The target, a DUF3887 domain-containing protein from an unclassified Rhodanobacter (possibly one domain of it): MSSKLLDDLDHGQYAAAGADFDTKMKVLTPERLQSFWEKLPERWGALGARDNARLVQKDGNDIVVTPLHFGDKVANAVVVCTPAGQISGFHVFLQP

The starting antibody Fv: VH: QVQLQQPGAELVKPGASVKLSCKASGYNILSLIINWVKQRPGQGLEWIGNILPPLGITHYNEKFKNKATLTVDTSSSTAYMQLSSLTSDDSAVYYCANRFYFLDYWGQGTLVTVSA VL: DIVMTQAAPSVPVTPGESVSISCRSSKSLVGDDPFDELYWFLQRPGQSPQLLIYRVSDRFSGVPDRFSGSGSGTAFTLRISRVEAEDVGVYYCLQGTQYPPTFGAGTKLELK

Modelled complex:
Amino acid sequence: MSSKLLDDLDHGQYAAAGADFDTKMKVLTPERLQSFWEKLPERWGALGARDNARLVQKDGNDIVVTPLHFGDKVANAVVVCTPAGQISGFHVFLQP
Amino acid sequence: QVQLQQPGAELVKPGASVKLSCKASGYNILSLIINWVKQRPGQGLEWIGNILPPLGITHYNEKFKNKATLTVDTSSSTAYMQLSSLTSDDSAVYYCANRFYFLDYWGQGTLVTVSA
Amino acid sequence: DIVMTQAAPSVPVTPGESVSISCRSSKSLVGDDPFDELYWFLQRPGQSPQLLIYRVSDRFSGVPDRFSGSGSGTAFTLRISRVEAEDVGVYYCLQGTQYPPTFGAGTKLELK
Repeated sequence: MSSKLLDDLDHGQYAAAGADFDTKMKVLTPERLQSFWEKLPERWGALGARDNARLVQKDGNDIVVTPLHFGDKVANAVVVCTPAGQISGFHVFLQP
Repeated sequence: QVQLQQPGAELVKPGASVKLSCKASGYNILSLIINWVKQRPGQGLEWIGNILPPLGITHYNEKFKNKATLTVDTSSSTAYMQLSSLTSDDSAVYYCANRFYFLDYWGQGTLVTVSA
Repeated sequence: DIVMTQAAPSVPVTPGESVSISCRSSKSLVGDDPFDELYWFLQRPGQSPQLLIYRVSDRFSGVPDRFSGSGSGTAFTLRISRVEAEDVGVYYCLQGTQYPPTFGAGTKLELK
């Protein structure tokens, strides 16, 4: 689920990236996802490798954390997956 | 709709600490970014910091880094802000707010009064 | 820190008039966060702030189209067409482009 989201964003497939969003997450339209995703390399450096994702389980949800390398910076992509198989959260934060 | 519930008021003594709560309902707190904002009586708004509940990652306004501590208990859907070493300058309304992309839900605020 | 300046502390209006509220930033709001540029909030008496406009000009869900935002760089404007009594309150701009997010001091809209 989260690797498909990140793969779709990497390939410019912004409508497909949002396919598993829950209703509230649909506020992130394909245009908003594109604007968000494409500005990250402008700010932090060219997007490089992903490190291995790690899974945290909380309150019946799967939280998938994928480190992303932007030049010499590392950011965590945090995806919240519900038991129903929907994405209810997507955030990208620089590591301290 | 996301709702953020805060207690209405706290009366505290100088030098003490207080822990303010912000209970989220109507959406999964794990999906929210909880921001905290200060408003002194008759004055404007100051951003204190935020927290990402799944990982407990925090960002603080430098002005408040030695005053405020942000935490979250995801099992109770409640975010907390502890204010330490209280002075009269800390008397204010404190809001929690969710700013999830283009959605913005504010709690009703907690009035903190620091009085000898 | 980016300083947000709202030069008018209050603006008196008659219902049915149109008004503009200004906000200037101390630096261009070319942002580090593509979702966070410039916001406008309304705080009615005794209430918490409510979002009106995000990303300079996008209306939040349920906000009437008589509210519009514009601007770029360091100069931003909230326009309210045909002001109604319920529009009374304090209007704040907020930049979320750089940490820390910072608010303007507010502009109070008052009925004459």

The site combines target strands carrying K58, N61, S88, H91 and F93 with helices carrying K24, V27, R32, F36, K39 and R43. Binder residues are marked VH or VL and numbered sequentially along each chain; unmarked residues belong to the target. All structures and binding effects here are computed estimates, not measurements. The starting Fv is the current lead until a design improves on it, and only such a design passes on its mutations.

How would you characterise the predicted binding of VH N28D/VL R55N?

Result: Impaired. In CDR-H1, VH D28 loses the asparagine's hydrogen bond to N61, while VL N55 in CDR-L2 trades a faint contact with S35 for one with K39. The lost bond may matter, but neither mutation is isolated.

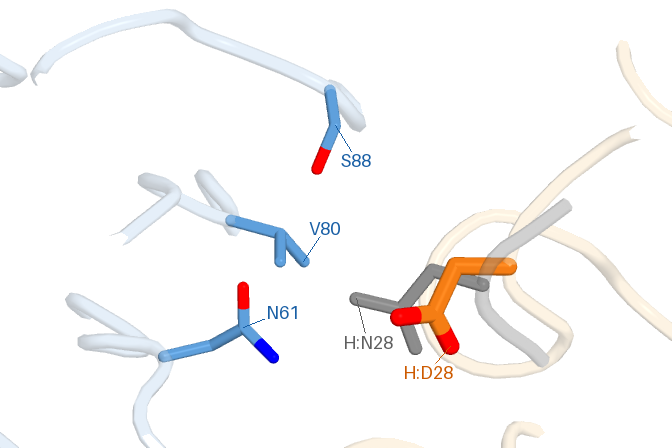
VH N28D beside N61, V80 and S88, with the old side chain gray, the new one orange and target residues blue. Each close-up shows one of several predicted models, with close polar atoms joined by dashes; the text goes by what most predictions agree on, which may be fewer bonds.

Is VH L30T a predicted gain or loss for binding?

Result: Seemingly a loss. The leucine rests against K58 and N61, whereas threonine only grazes N61, V80 and H91. VH N28 also loses its bond to N61, suggesting that the larger hydrophobic side chain helps seat CDR-H1.

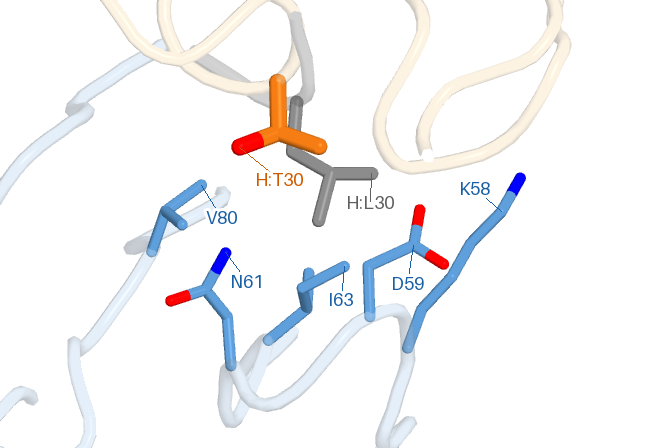
VH L30T with K58, N61 and V80.

Is a colleague right to expect VL V30L to bind more poorly than the current lead?

Result: No, predicted binding is comparable. Neither side chain at this CDR-L1 position keeps contact with the target.

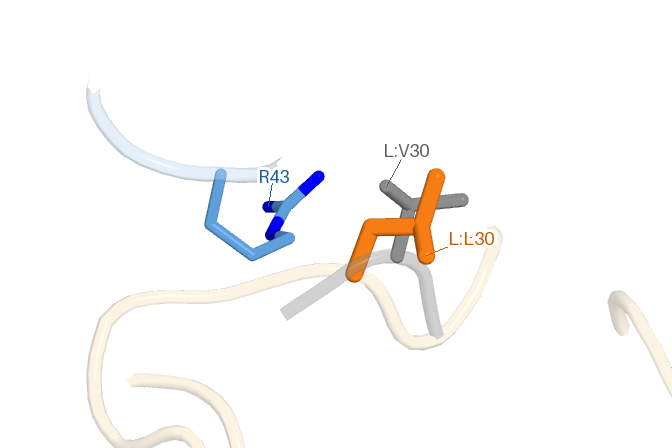
VL V30L near R43, with the old binder overlaid on the new pose.

What binding outcome do you expect from VL V30L/D33N?

Result: Unchanged in the prediction. VL L30 again has no lasting contact, and VL residue 33 only brushes R43, charged or not.

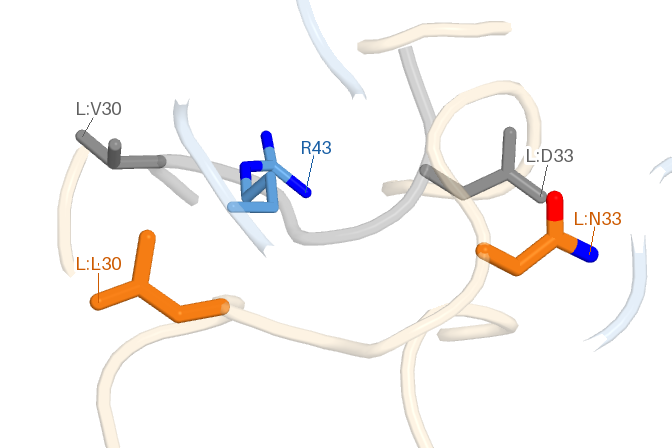
VL V30L/D33N near R43.

Would you predict a gain or a loss from VH I33T/F100Y?

Result: Seemingly a wash. VH T33 gives up packing against H91 and F93. In CDR-H3, VH Y100 keeps H91, adds M25, L28 and F90, and hydrogen-bonds to the F90 backbone. The two effects may cancel.

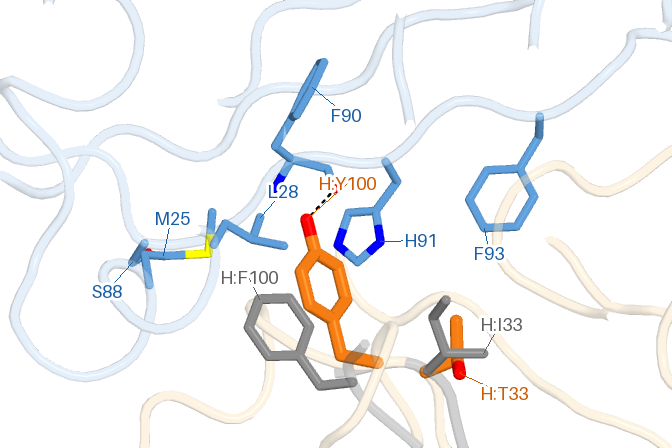
VH I33T/F100Y among M25, L28, F90, H91 and F93.

Is it true that VH F100Q/VL F35W weakens predicted binding?

Result: No, it is comparable. VH Q100 loses the phenylalanine's H91 contact, and VL W35 leaves F36 to skim R43 and V92. New contacts elsewhere, including VH L30 with V80, may compensate.

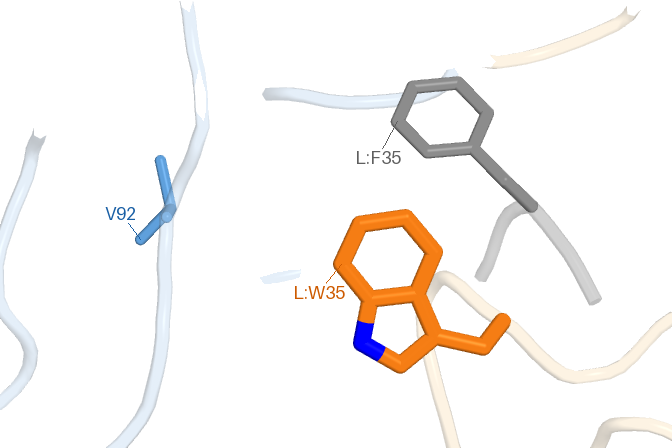
VL F35W near V92, with the old binder overlaid on the new pose.

How does VH G26K/L103H affect modelled binding?

Result: It is essentially unchanged. VH K26 loses the glycine's backbone hydrogen bond to K24, while VH H103 meets V27 as leucine does. The pose shifts, exchanging VH Y27 contacts for others at V80, H91 and F93.

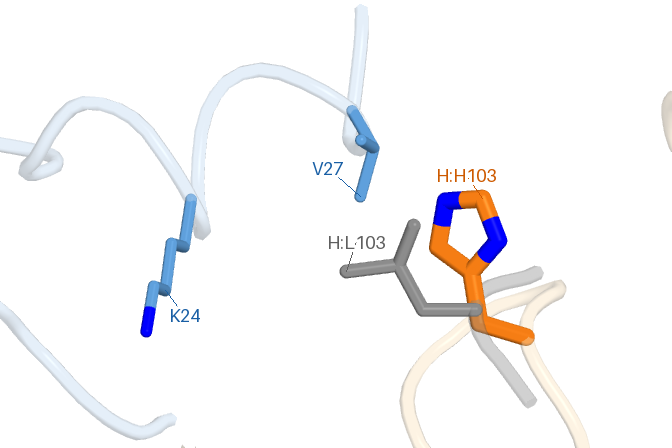
VH L103H with K24 and V27.

In your view, is VH L55W/VL D32R a gain or a loss?

Result: A large predicted loss. In the current lead, VH L55 in CDR-H2 lightly touches V65 and V78, and VL D32 has no stable partner. The mutant cannot be placed reliably, so contacts cannot explain the loss.

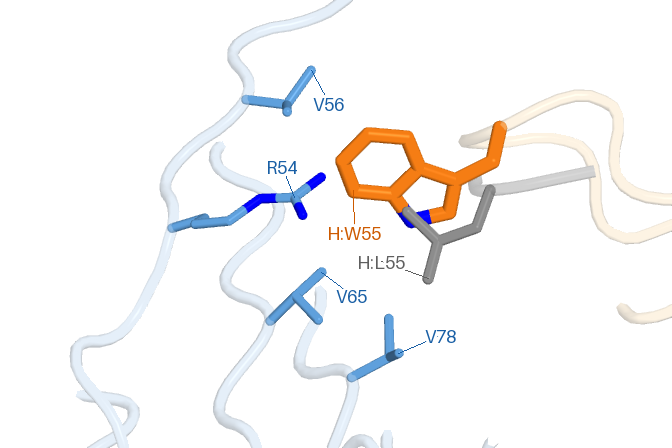
VH L55W with V56, V65 and V78.

A colleague expects VH L52F/VL D33S to bind more poorly. Do you agree?

Result: No, it is predicted to bind more strongly, and becomes the current lead. Leucine reaches only F93, whereas VH F52 spans V78, H91 and F93. VL S33 brushes R43 as before. An aromatic ring plausibly covers this strand surface better, though its effect is not isolated.

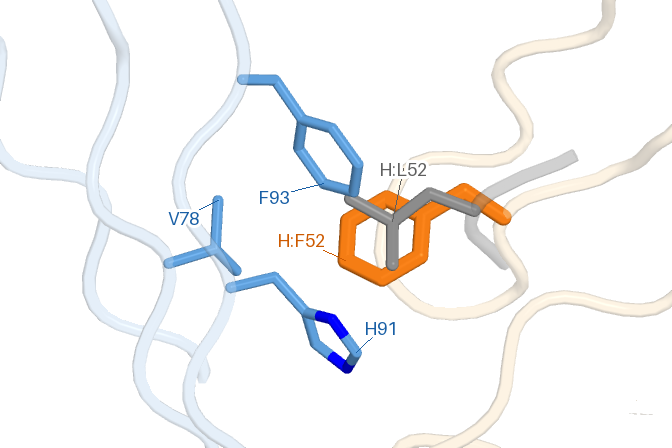
VH L52F with V78, H91 and F93.

How would you characterise the predicted binding of VH G56D/VL V30L?

Result: Improved, and both mutations join the current lead. Where glycine has no steady contact, VH D56 forms a salt bridge with K58. VL L30 now grazes R43, and VL D32 gains a backbone hydrogen bond to W44. Since VL V30L alone is neutral in the starting Fv, the charge pair is the likelier cause, though both may contribute here.

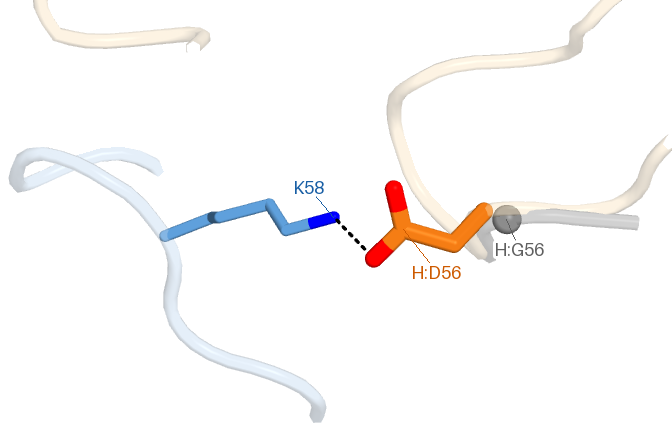
VH G56D with K58.

Is VH Y101L a predicted gain or loss?

Result: Seemingly neither. In the current lead, this CDR-H3 tyrosine contacts M25, V27, L28, F90 and H91 and hydrogen-bonds to the F90 backbone. Leucine retains only L28, so the contacts do not explain the tolerance.

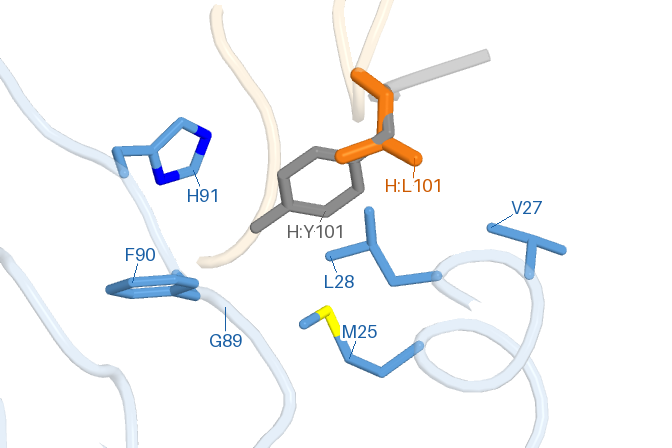
VH Y101L among M25, V27, L28, F90 and H91.

Is it true that VH S31W/F102D should bind more poorly than the current lead?

Result: Yes, predicted binding is far weaker. VH W31 forfeits the serine's hydrogen bonds to S88, making a backbone bond to H91 instead. VH D102 swaps packing against L28 and R32 for a salt bridge with R32. Either crowding near S88 or lost hydrophobic contact could be responsible.

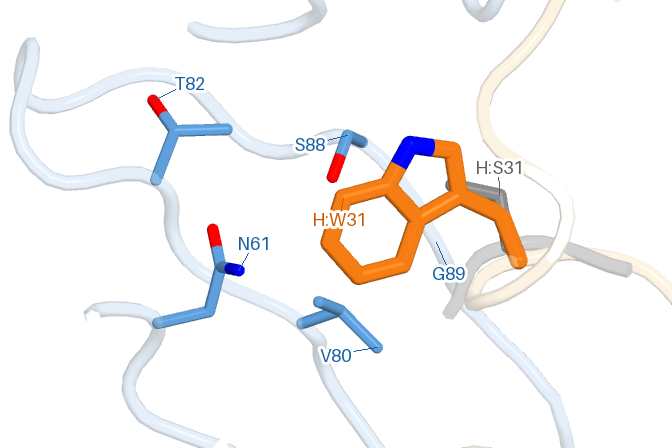
VH S31W with N61, V80, T82 and S88.

What binding outcome do you expect from VH Y101H/VL P34I?

Result: Impaired in the prediction. VH H101 leaves the tyrosine's patch for F36, and VL I34 loses the proline's contacts with L40, R43 and W44. Because VH Y101L is tolerated, suspicion falls on removing the proline, although histidine may carry its own cost.

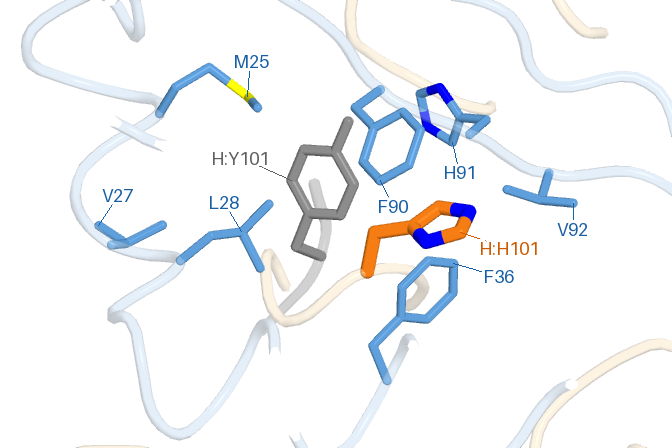
VH Y101H with L28, F36, F90 and H91.

Would you predict a gain or a loss from VH I33Y?

Result: Seemingly a gain, and this design becomes the current lead. Isoleucine lies against F93, tyrosine against H91. Nearby, VH N28, VH L30 and VH S31 gain contacts with S88, V80 and H91 respectively, while VH Y27 releases D22. The benefit may come from both the ring and a resettled CDR-H1.

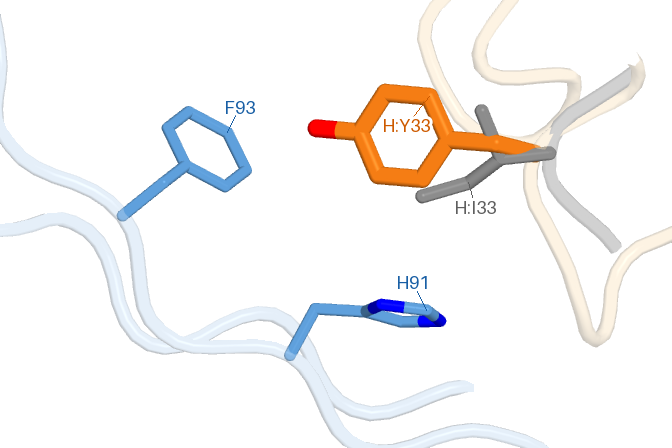
VH I33Y with H91 and F93.

Is a colleague right to expect weaker binding from VH Y27L/I57T?

Result: Yes, the prediction agrees. VH L27 meets K24 more fully than tyrosine does, but VH T57 loses the isoleucine's F93 contact, and VH Y33 leaves H91. Uncovering the strands plausibly outweighs the added contact.

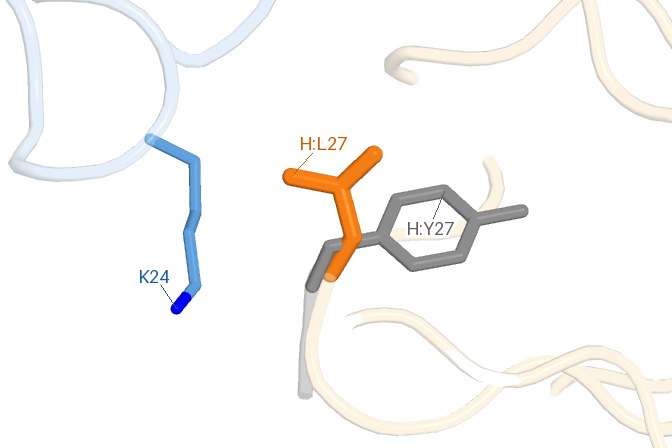
VH Y27L with K24.

How does VH N28V/VL P34S affect modelled binding?

Result: It is greatly impaired. VH V28 still touches S88 but cannot make the asparagine's hydrogen bonds to N61 and S88. The proline nestles against K39, L40 and W44 with a backbone bond to R43, whereas VL S34 merely skims K39 and R43. Either loss could contribute.

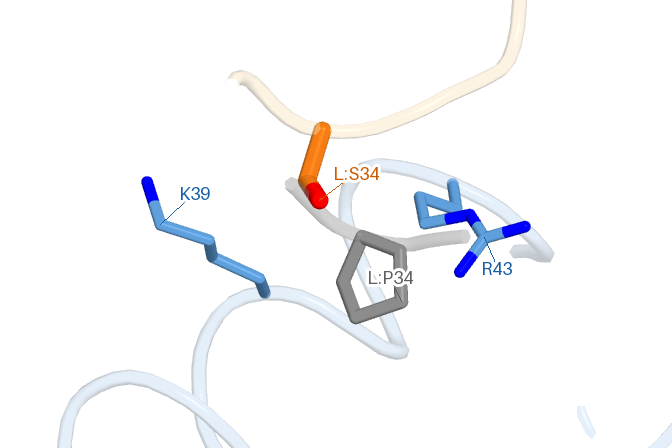
VL P34S near K39 and R43, with the old binder overlaid on the new pose.

In your view, is VH F52L/P54V a gain or a loss?

Result: A large predicted loss. VH L52 keeps F93 but loses V78 and H91, while VH V54 keeps I63 but loses V80. This fits a role for the aromatic ring, though removing proline may also loosen CDR-H2.

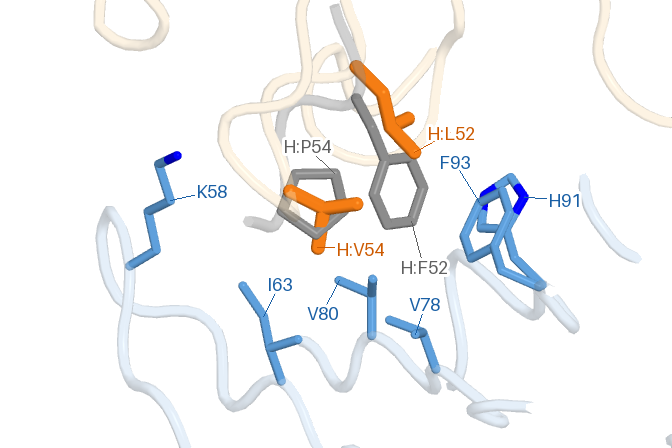
VH F52L/P54V with I63, V78, V80, H91 and F93.

The best design overall carries VH I33Y/L52F/G56D and VL V30L/D33S: VH: QVQLQQPGAELVKPGASVKLSCKASGYNILSLYINWVKQRPGQGLEWIGNIFPPLDITHYNEKFKNKATLTVDTSSSTAYMQLSSLTSDDSAVYYCANRFYFLDYWGQGTLVTVSA VL: DIVMTQAAPSVPVTPGESVSISCRSSKSLLGDSPFDELYWFLQRPGQSPQLLIYRVSDRFSGVPDRFSGSGSGTAFTLRISRVEAEDVGVYYCLQGTQYPPTFGAGTKLELK

Its interface is confidently modelled, and its predicted binding is far better than that of the starting Fv.

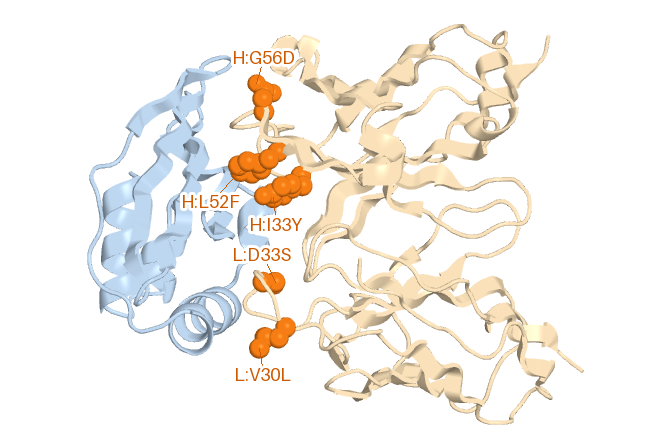
The final complex, with the target pale blue, the binder pale orange and mutated side chains as orange spheres.

On the target's strands, the predictions favor aromatic rings at VH 33 and VH 52 over the V78, H91 and F93 patch, with an aspartate at VH 56 facing K58. Of these gains, only VH I33Y is isolated. They also favor keeping hydrophobic VH L30, VH P54 and VH I57, along with compact hydrogen-bonding VH N28 and VH S31 near N61 and S88. On the helices, they favor VL P34 against K39, L40 and W44, and VH F102 against V27, L28 and R32, while VH 100, VH 101 and VH 103 tolerate some change.

The changes to avoid, mostly inferred from paired mutations, are shrinking those hydrophobic side chains or making them polar, replacing either proline or VH N28, and placing tryptophan at VH 31 or VH 55 or arginine at VL 32.